# Fitting a minibinder to the surface of a bacterial monooxygenase

The surface this binder covers on a bacterial monooxygenase is mostly helical. It offers charged side chains, an exposed leucine, and an aromatic patch where helices meet strands. The 76-residue minibinder lies across it using its second and third helices and its C-terminal tail. All structures and changes in binding described here are computed, not measured.

Target sequence: MITTIVQFALAEPISLEEAAKRFQSSAPKYHKLPGLIRKYYIRSEDGRTAGGVYLWESRDAAEKGYAGEWRARVAQLYGAEPVISWFESPVIVDNASGDTITAAA

Starting binder: SPRELVRRIRRELEEIIRGGGELTEPTWQALVSMYRQLLAALREAQARGASPAIIAELREAMRAVLPEIEKHLPKP

Co-folded model of the target and the binder:
């Protein structure tokens, strides 16, 4: 399993309420995104950074998820490309389900 | 003027929405141009100490454009 952390700087700080509204409006497009297990939308406390934490089934799924023009489009809009950090996630503890999930290599 | 800019951009945005909001490069470039013009006007208005009403109008217009922009960000 692969975790990605995406962050981009906003041109104007957003409030938590505005962020929640915008995040909710985009959420439906992630409900069947191939290979995406979970996404947390994130906002920094000062409202100047937005992004997401993504748990992917595989590196291939994550790479396909980031394929295309969205990086260039974010750069056109905000003046900088998003920062994407890549992590392997071999073990996941989920207390809501009570599961420990061990990803096969 | 800021209000004239807002009026023009809202009219242009309504035309995009009425046209079904196709995910095309010309539509994307128009939306980015709208947002950047509003942001530049906001920065200028803030630097001049413009009224809170004008600042609010510019910010509201930017919020109106963002949902259409977000439709054109096709993945994460």
């Amino acid at each position: 399993m692969i975790t990605t952390i995406v962050q981009f700087a906003l041109a104007e700080p957003i409030s938590l309420e505005e962020a929640a509204k915008r995040f909710q409006s985009s959420a439906p497009k992630y409900h069947k995104l191939p290979g995406l297990i979970r996404k947390y939308y994130i906002r920094s406390e000062d409202g100047r950074t937005a992004g997401g934490v993504y748990l992917w089934e595989s590196r291939d799924a994550a790479e396909k998820g980031y394929a295309g023009e969205w990086r260039a489009r974010v750069a056109q809009l905000y003046g900088a490309e998003p920062v994407i950090s890549w992590f392997e996630s071999p073990v996941i503890v989920d207390n809501a389900s009570g599961d420990t999930i061990t990803a096969a290599a | 003027s800021p209000r004239e800019l807002v009026r023009r951009i809202r009219r242009e945005l309504e035309e995009i929405i009425r046209g079904g909001g196709e995910l095309t490069e010309p539509t994307w470039q128009a939306l980015v141009s709208m947002y950047r013009q509003l942001l530049a006007a906001l920065r200028e208005a803030q630097a001049r100490g413009a009224s809170p009403a004008i600042i609010a109008e510019l910010r509201e217009a930017m919020r109106a454009v963002l949902p259409e922009i977000e439709k054109h960000l096709p993945k994460p």

Each mutant is built on, and compared with, the best design so far, called the working design. Mutations always refer to the binder.

## The helices and the tip of the tail

W28K with R63H comes out far behind the starting design in the prediction. Originally, binder W28 rests against target R73 and hydrogen-bonds to Q76, while binder R63 forms a salt bridge with target E18. Lysine lacks the broad ring and histidine the reach and reliable charge, so either could hurt, but the mutant cannot be placed with confidence.

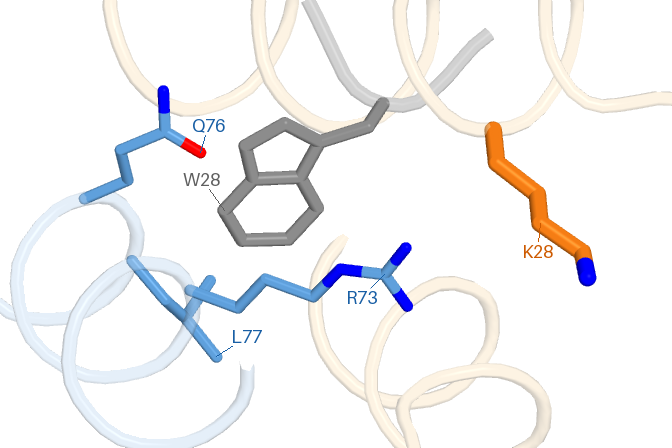
W28K beside target R73, Q76 and L77, with the old side chain in gray, the new one in orange and target residues in blue. Only one of the repeated predictions is pictured each time, with dashes for its possible hydrogen bonds; some don't hold up in repeat predictions, and the text doesn't count them.

Combining R59E and P76L also decreases predicted affinity sharply. Binder R59 normally pairs with target E12, and P76 nestles against target Y54, W56, G65 and Y66. Placing a glutamate opposite E12 plausibly turns attraction into repulsion, though there is no dependable structure to check.

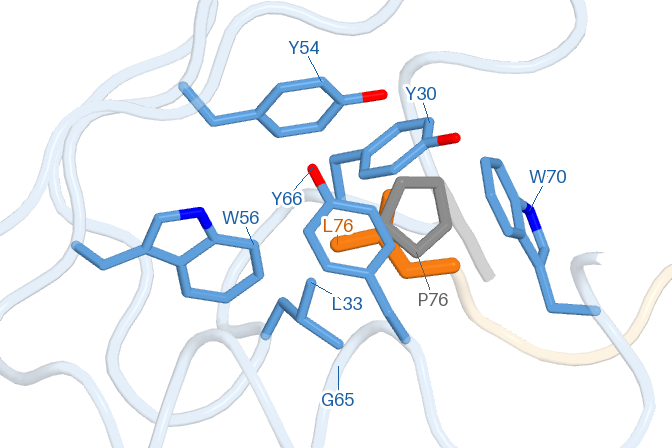
P76L among target residues including Y54, W56, Y66 and W70.

With E25Q and L42R, predicted affinity decreases. Position 25 escapes the like charge of target E69, but its salt bridge to R73 becomes a hydrogen bond. The new R42 pairs with target E12, while binder R43 loses its bonds to E12 and A11, and W28 its hydrogen bond to target Q76. The new salt bridge may merely replace an old one, and contacts gained along the third helix do not rescue the mutant.

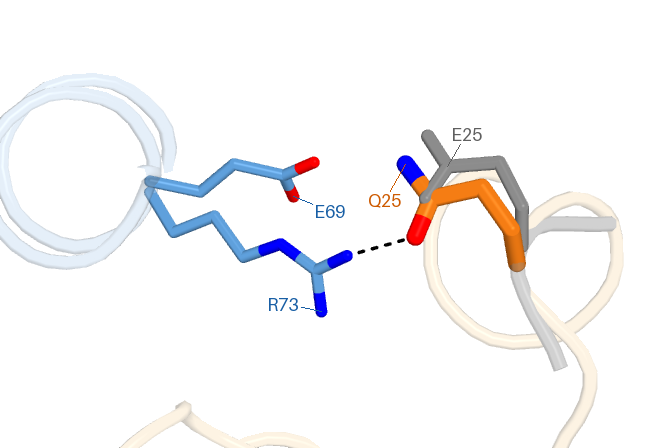
E25Q near target E69 and R73, with the old binder laid onto the new pose.

I69V leaves predicted affinity about the same, so isoleucine stays. Valine is one carbon smaller but still reaches target L77. Elsewhere, binder P76 gains contact with target Y30, and R63 loses its salt bridge to target E18.

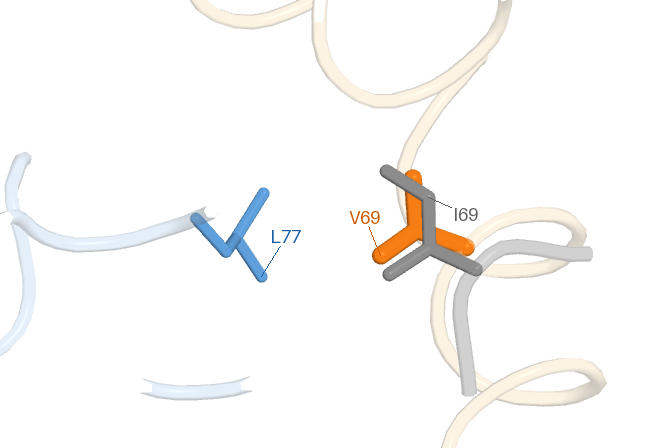
I69V next to target L77.

## Where the third helix meets the tail

E70D together with K75P comes out ahead in the prediction, and both mutations enter the working design. The shorter aspartate keeps the salt bridge to target R22 and adds a backbone hydrogen bond to K29. Where binder K75 only grazes the surface, proline settles against target K29, Y30 and L33. Its compact ring may both cover nonpolar surface and stiffen the tail, although the two mutations' contributions cannot be separated.

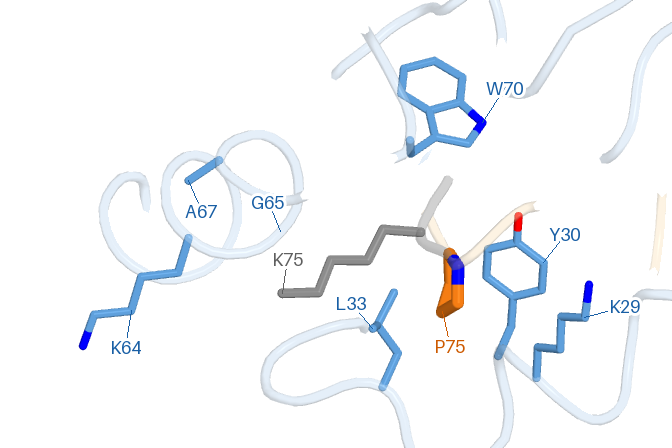
K75P with nearby target residues including K29, Y30 and L33.

## Arginines and their neighbors along the helices

R43G makes no appreciable difference to predicted affinity and is not kept. Glycine gives up both the salt bridge to target E12 and the hydrogen bond to the backbone of A11. Such bonds may be worth little once a flexible arginine has paid the cost of shedding water and holding still.

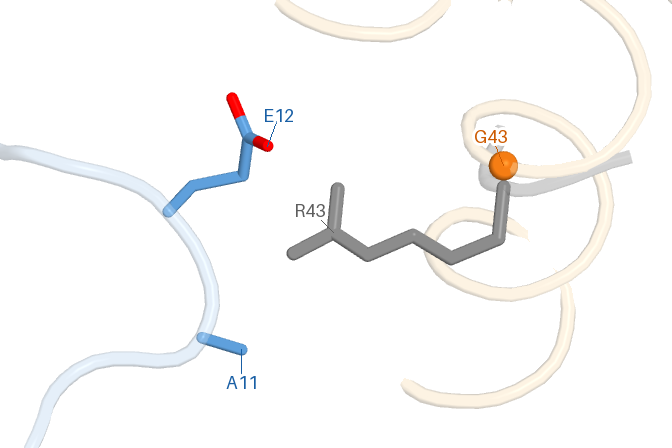
R43G beside target A11 and E12.

The mutant carrying R63P and H72F falls behind in the prediction. Proline still touches target E18, as the arginine does, but F72 loses the backbone hydrogen bond to target R73. Binder P76 also loses its backbone bonds to target Y30 and W70. Proline may distort the third helix, or the new ring may displace the tail.

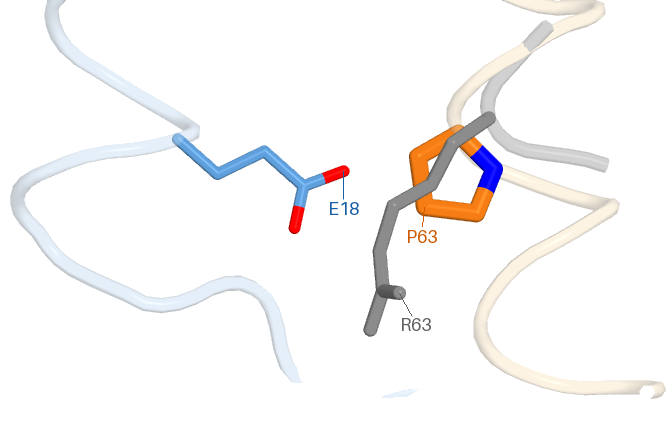
R63P next to target E18.

R63V with L66S decreases predicted affinity as well. Valine scarcely reaches target E18, while serine stays against target R22 with less nonpolar surface than leucine offers. Both new residues are shorter and less inclined to form a helix, which could explain the loss.

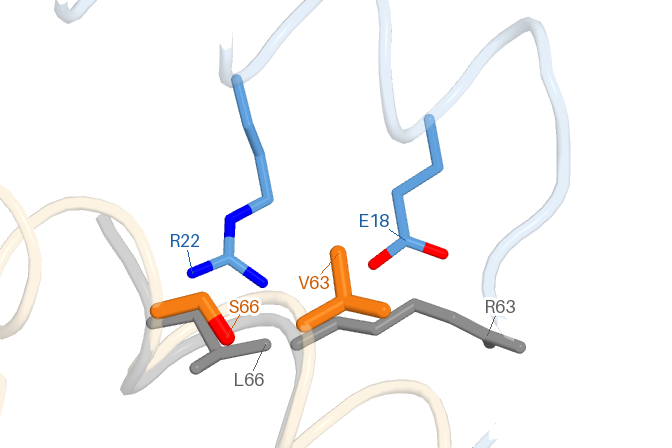
L66S and R63V opposite target R22 and E18.

Pairing R36H with H72P puts the mutant behind in the prediction. Histidine hydrogen-bonds to the backbone of target Q76 and L77, where arginine bonds only to Q76. However, P72 loses the backbone bond to target R73, and the tail sheds contacts with target K29, E69 and W56. Those losses may outweigh the added bond.

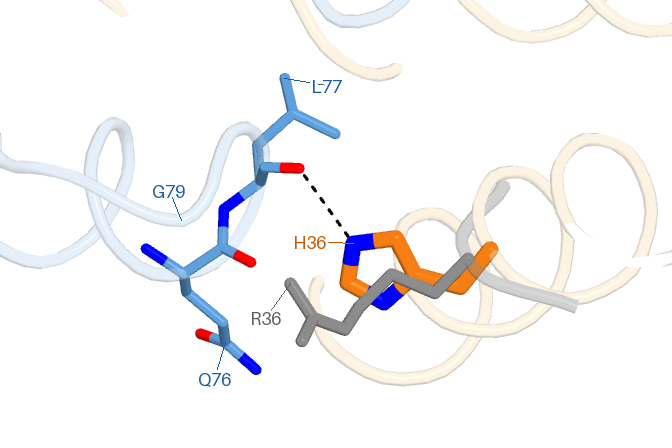
R36H alongside target Q76, L77 and G79.

## The exposed leucine and the aromatic patch

Predicted affinity holds roughly steady with I69L, and the working design is unchanged. Leucine takes over the contact with target L77, while binder P76 slips away from target W70. Since isoleucine, valine and leucine fare alike, the exact shape of this aliphatic side chain seems unimportant.

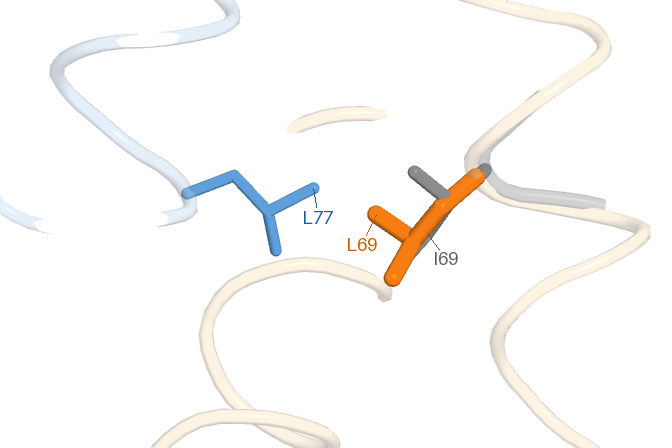
I69L next to target L77.

P76L alone comes out about level in the prediction and is not adopted. Leucine loses proline's backbone bonds to target Y30 and W70 and its contact with G65, but still covers Y54, W56, Y66 and W70. Nonpolar coverage may be what counts here. This also casts suspicion on R59E in the earlier pair, though that mutant had a different background.

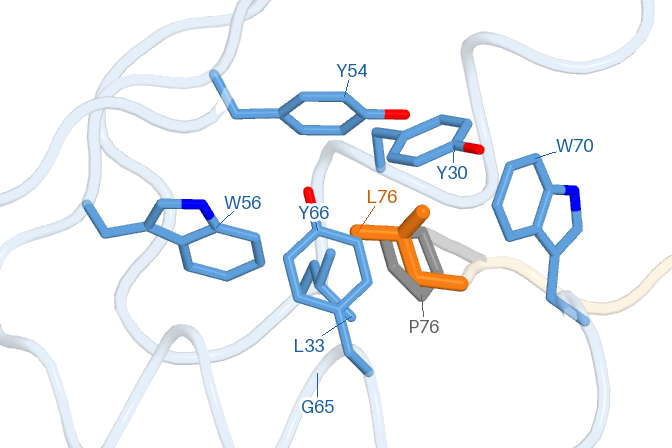
P76L with target Y30, Y54, W56, Y66 and W70 among its neighbors.

## The second helix and the middle of the tail

R36V plus R43Q brings a large decrease in predicted affinity. The original arginines bond to the backbone of target Q76 and to target A11 and E12, respectively; the mutant yields no trustworthy arrangement. Because position 43 tolerates glycine, the likelier cause is V36, whose side chain cannot form a hydrogen bond.

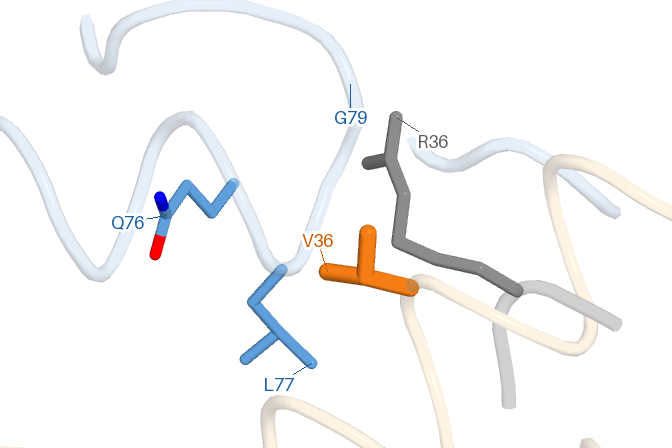
R36V near target Q76, L77 and G79.

L42I and P74A together land far behind in the prediction. Isoleucine fails to maintain leucine's contact with target E12. Position 74 moves from target E69 and W70 to K29 and Y30, while binder P75 leaves target K29 and L33 for W70, and D70 loses its bond to K29. The proline may hold the tail in register, but L42I could share responsibility.

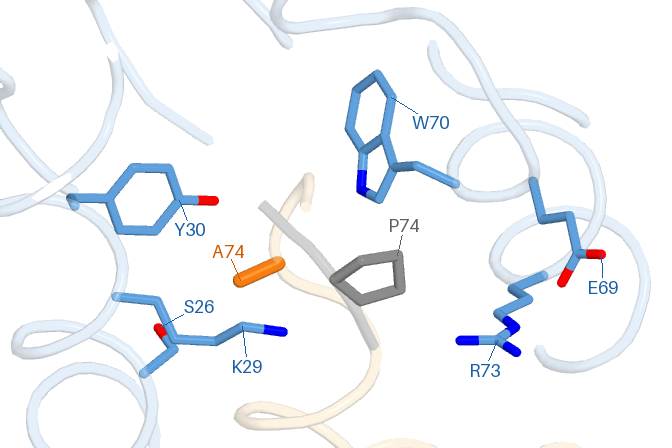
P74A amid target residues including K29, Y30, E69 and W70.

With L39T and L73I, predicted affinity increases, and both are carried forward. Threonine largely withdraws from target A11. Isoleucine keeps the backbone bond to target K29 but leans on W70 instead of R73. An aromatic ring may be a better partner for this branched, nonpolar side chain, though neither mutation is tested alone.

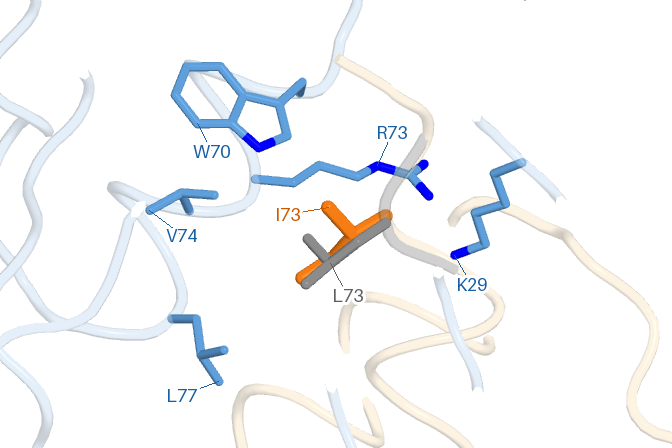
L73I near target K29, W70, R73, V74 and L77.

R36H on its own comes out ahead in the prediction and joins the working design. Histidine again extends the hydrogen bonding from the backbone of target Q76 to that of L77. A compact polar ring probably suits this stretch better than a long, mobile arginine. The result points to H72P as the earlier liability, although the working design has changed since then.

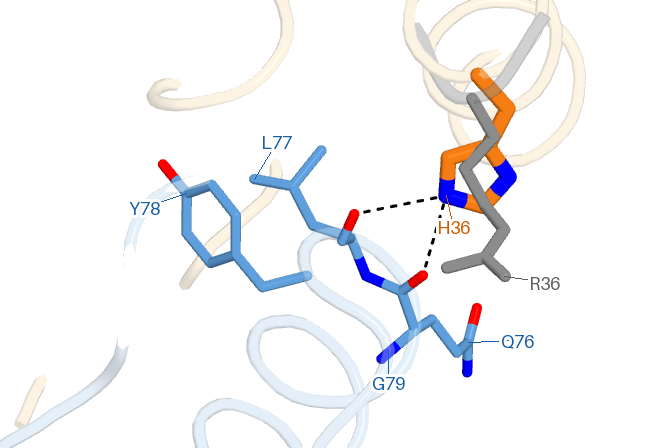
R36H beside target Q76, L77, Y78 and G79.

## Charged pairs and aromatic side chains

For R63N with D70K, predicted affinity decreases steeply. In the working design, these positions form salt bridges with target E18 and R22, respectively. Asparagine removes one charge, and lysine reverses the other near target R22 and K29. Repulsion is a reasonable guess, but the mutant's placement is uncertain.

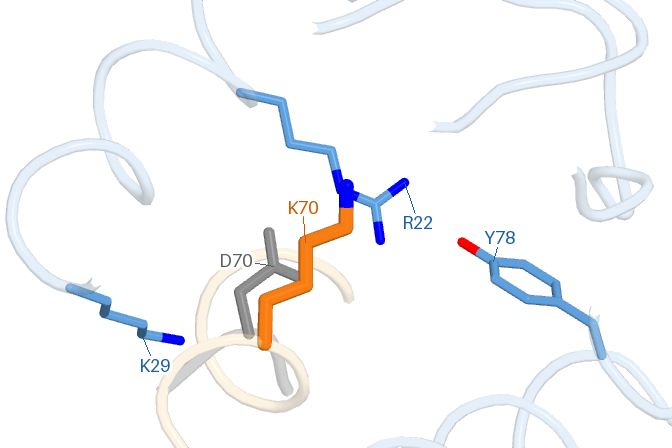
D70K near target R22, K29 and Y78, with the mutant laid onto the earlier design's pose.

E25W with W28Q comes out far behind in the prediction. Both original residues engage target R73, E25 through its charge and W28 through its ring, which also contacts target Q76. No reliable complex emerges. Both mutants that replace W28 fare badly, suggesting that the ring matters, though each carries a second mutation.

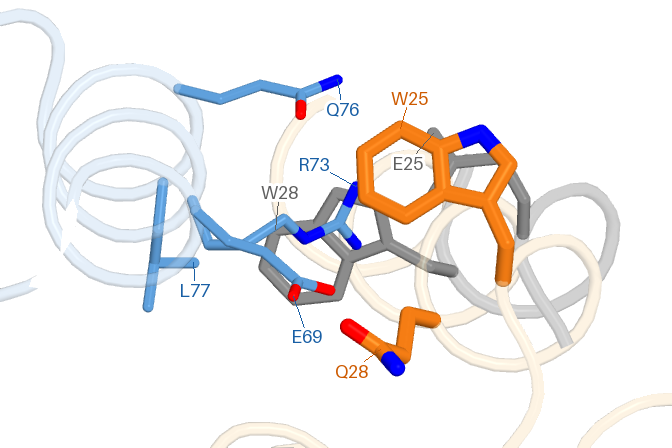
W28Q and E25W opposite target E69, R73, Q76 and L77.

H36R combined with Q46E decreases predicted affinity. Restoring arginine removes the bond to the backbone of target L77, undoing an earlier gain. Position 46, previously just brushing target E12, now puts a like charge beside it, and binder R59 loses its salt bridge there. Both mutations may contribute, despite new contacts from binder Y35 and T39.

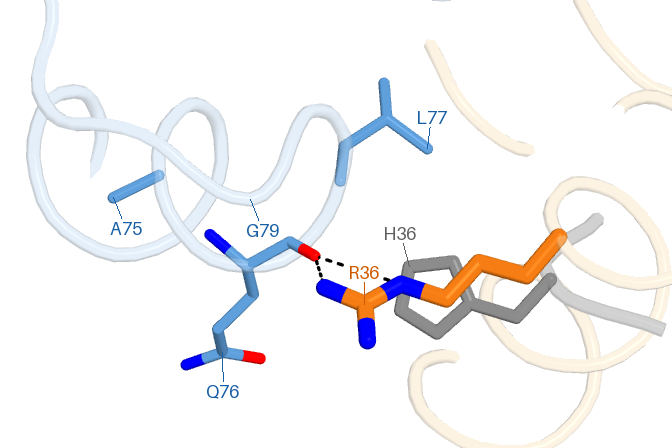
H36R alongside target A75, Q76, L77 and G79.

Y35W with I73W trails far behind in the prediction. W35 keeps tyrosine's contacts with target A11 and L77. W73 retains target K29 and W70 and adds V74, L77 and Y78, while binder P74 gains target R73 and P76 loses G65. These contacts do not explain so large a loss.

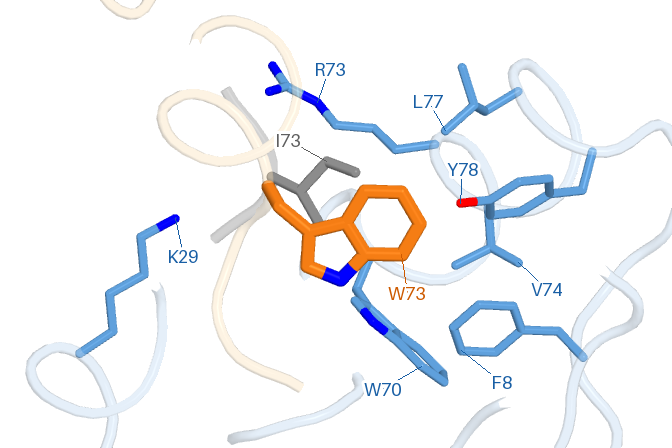
I73W among target residues including W70, V74, L77 and Y78.

## The whole interface

The best design overall carries R36H, L39T, E70D, L73I and K75P. It comes out far ahead of the start in the prediction, with a confidently modelled interface.

Final binder: SPRELVRRIRRELEEIIRGGGELTEPTWQALVSMYHQLTAALREAQARGASPAIIAELREAMRAVLPEIDKHIPPP

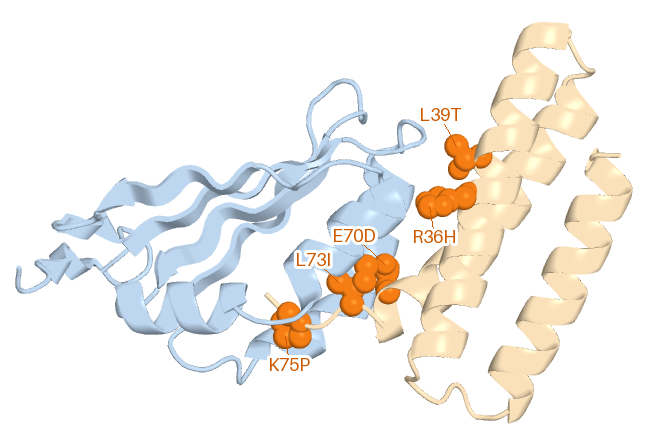
The final complex, with the target in pale blue, the binder in pale orange and side chains that differ from the start as orange spheres.

Along the helices, the predictions favor complementary charges: acidic binder residues at 25 and 70 facing target R73 and R22, and arginines at 59 and 63 facing target E12 and E18. They also favor keeping binder W28 against target R73 and Q76, though all these preferences rest on paired mutations. The clearest single preference is histidine at 36, bonding to the backbone of target Q76 and L77. Position 69 accepts any of the aliphatic residues tried, and R43 is dispensable.

In the tail, the predictions favor compact nonpolar residues: isoleucine at 73 against target W70, prolines at 74 and 75, and proline or leucine at 76 on the aromatic patch. They disfavor mutants that put like charges near target E12 or R22, insert proline into the third helix, shorten positions 63 and 66 together, or place tryptophan at both 35 and 73.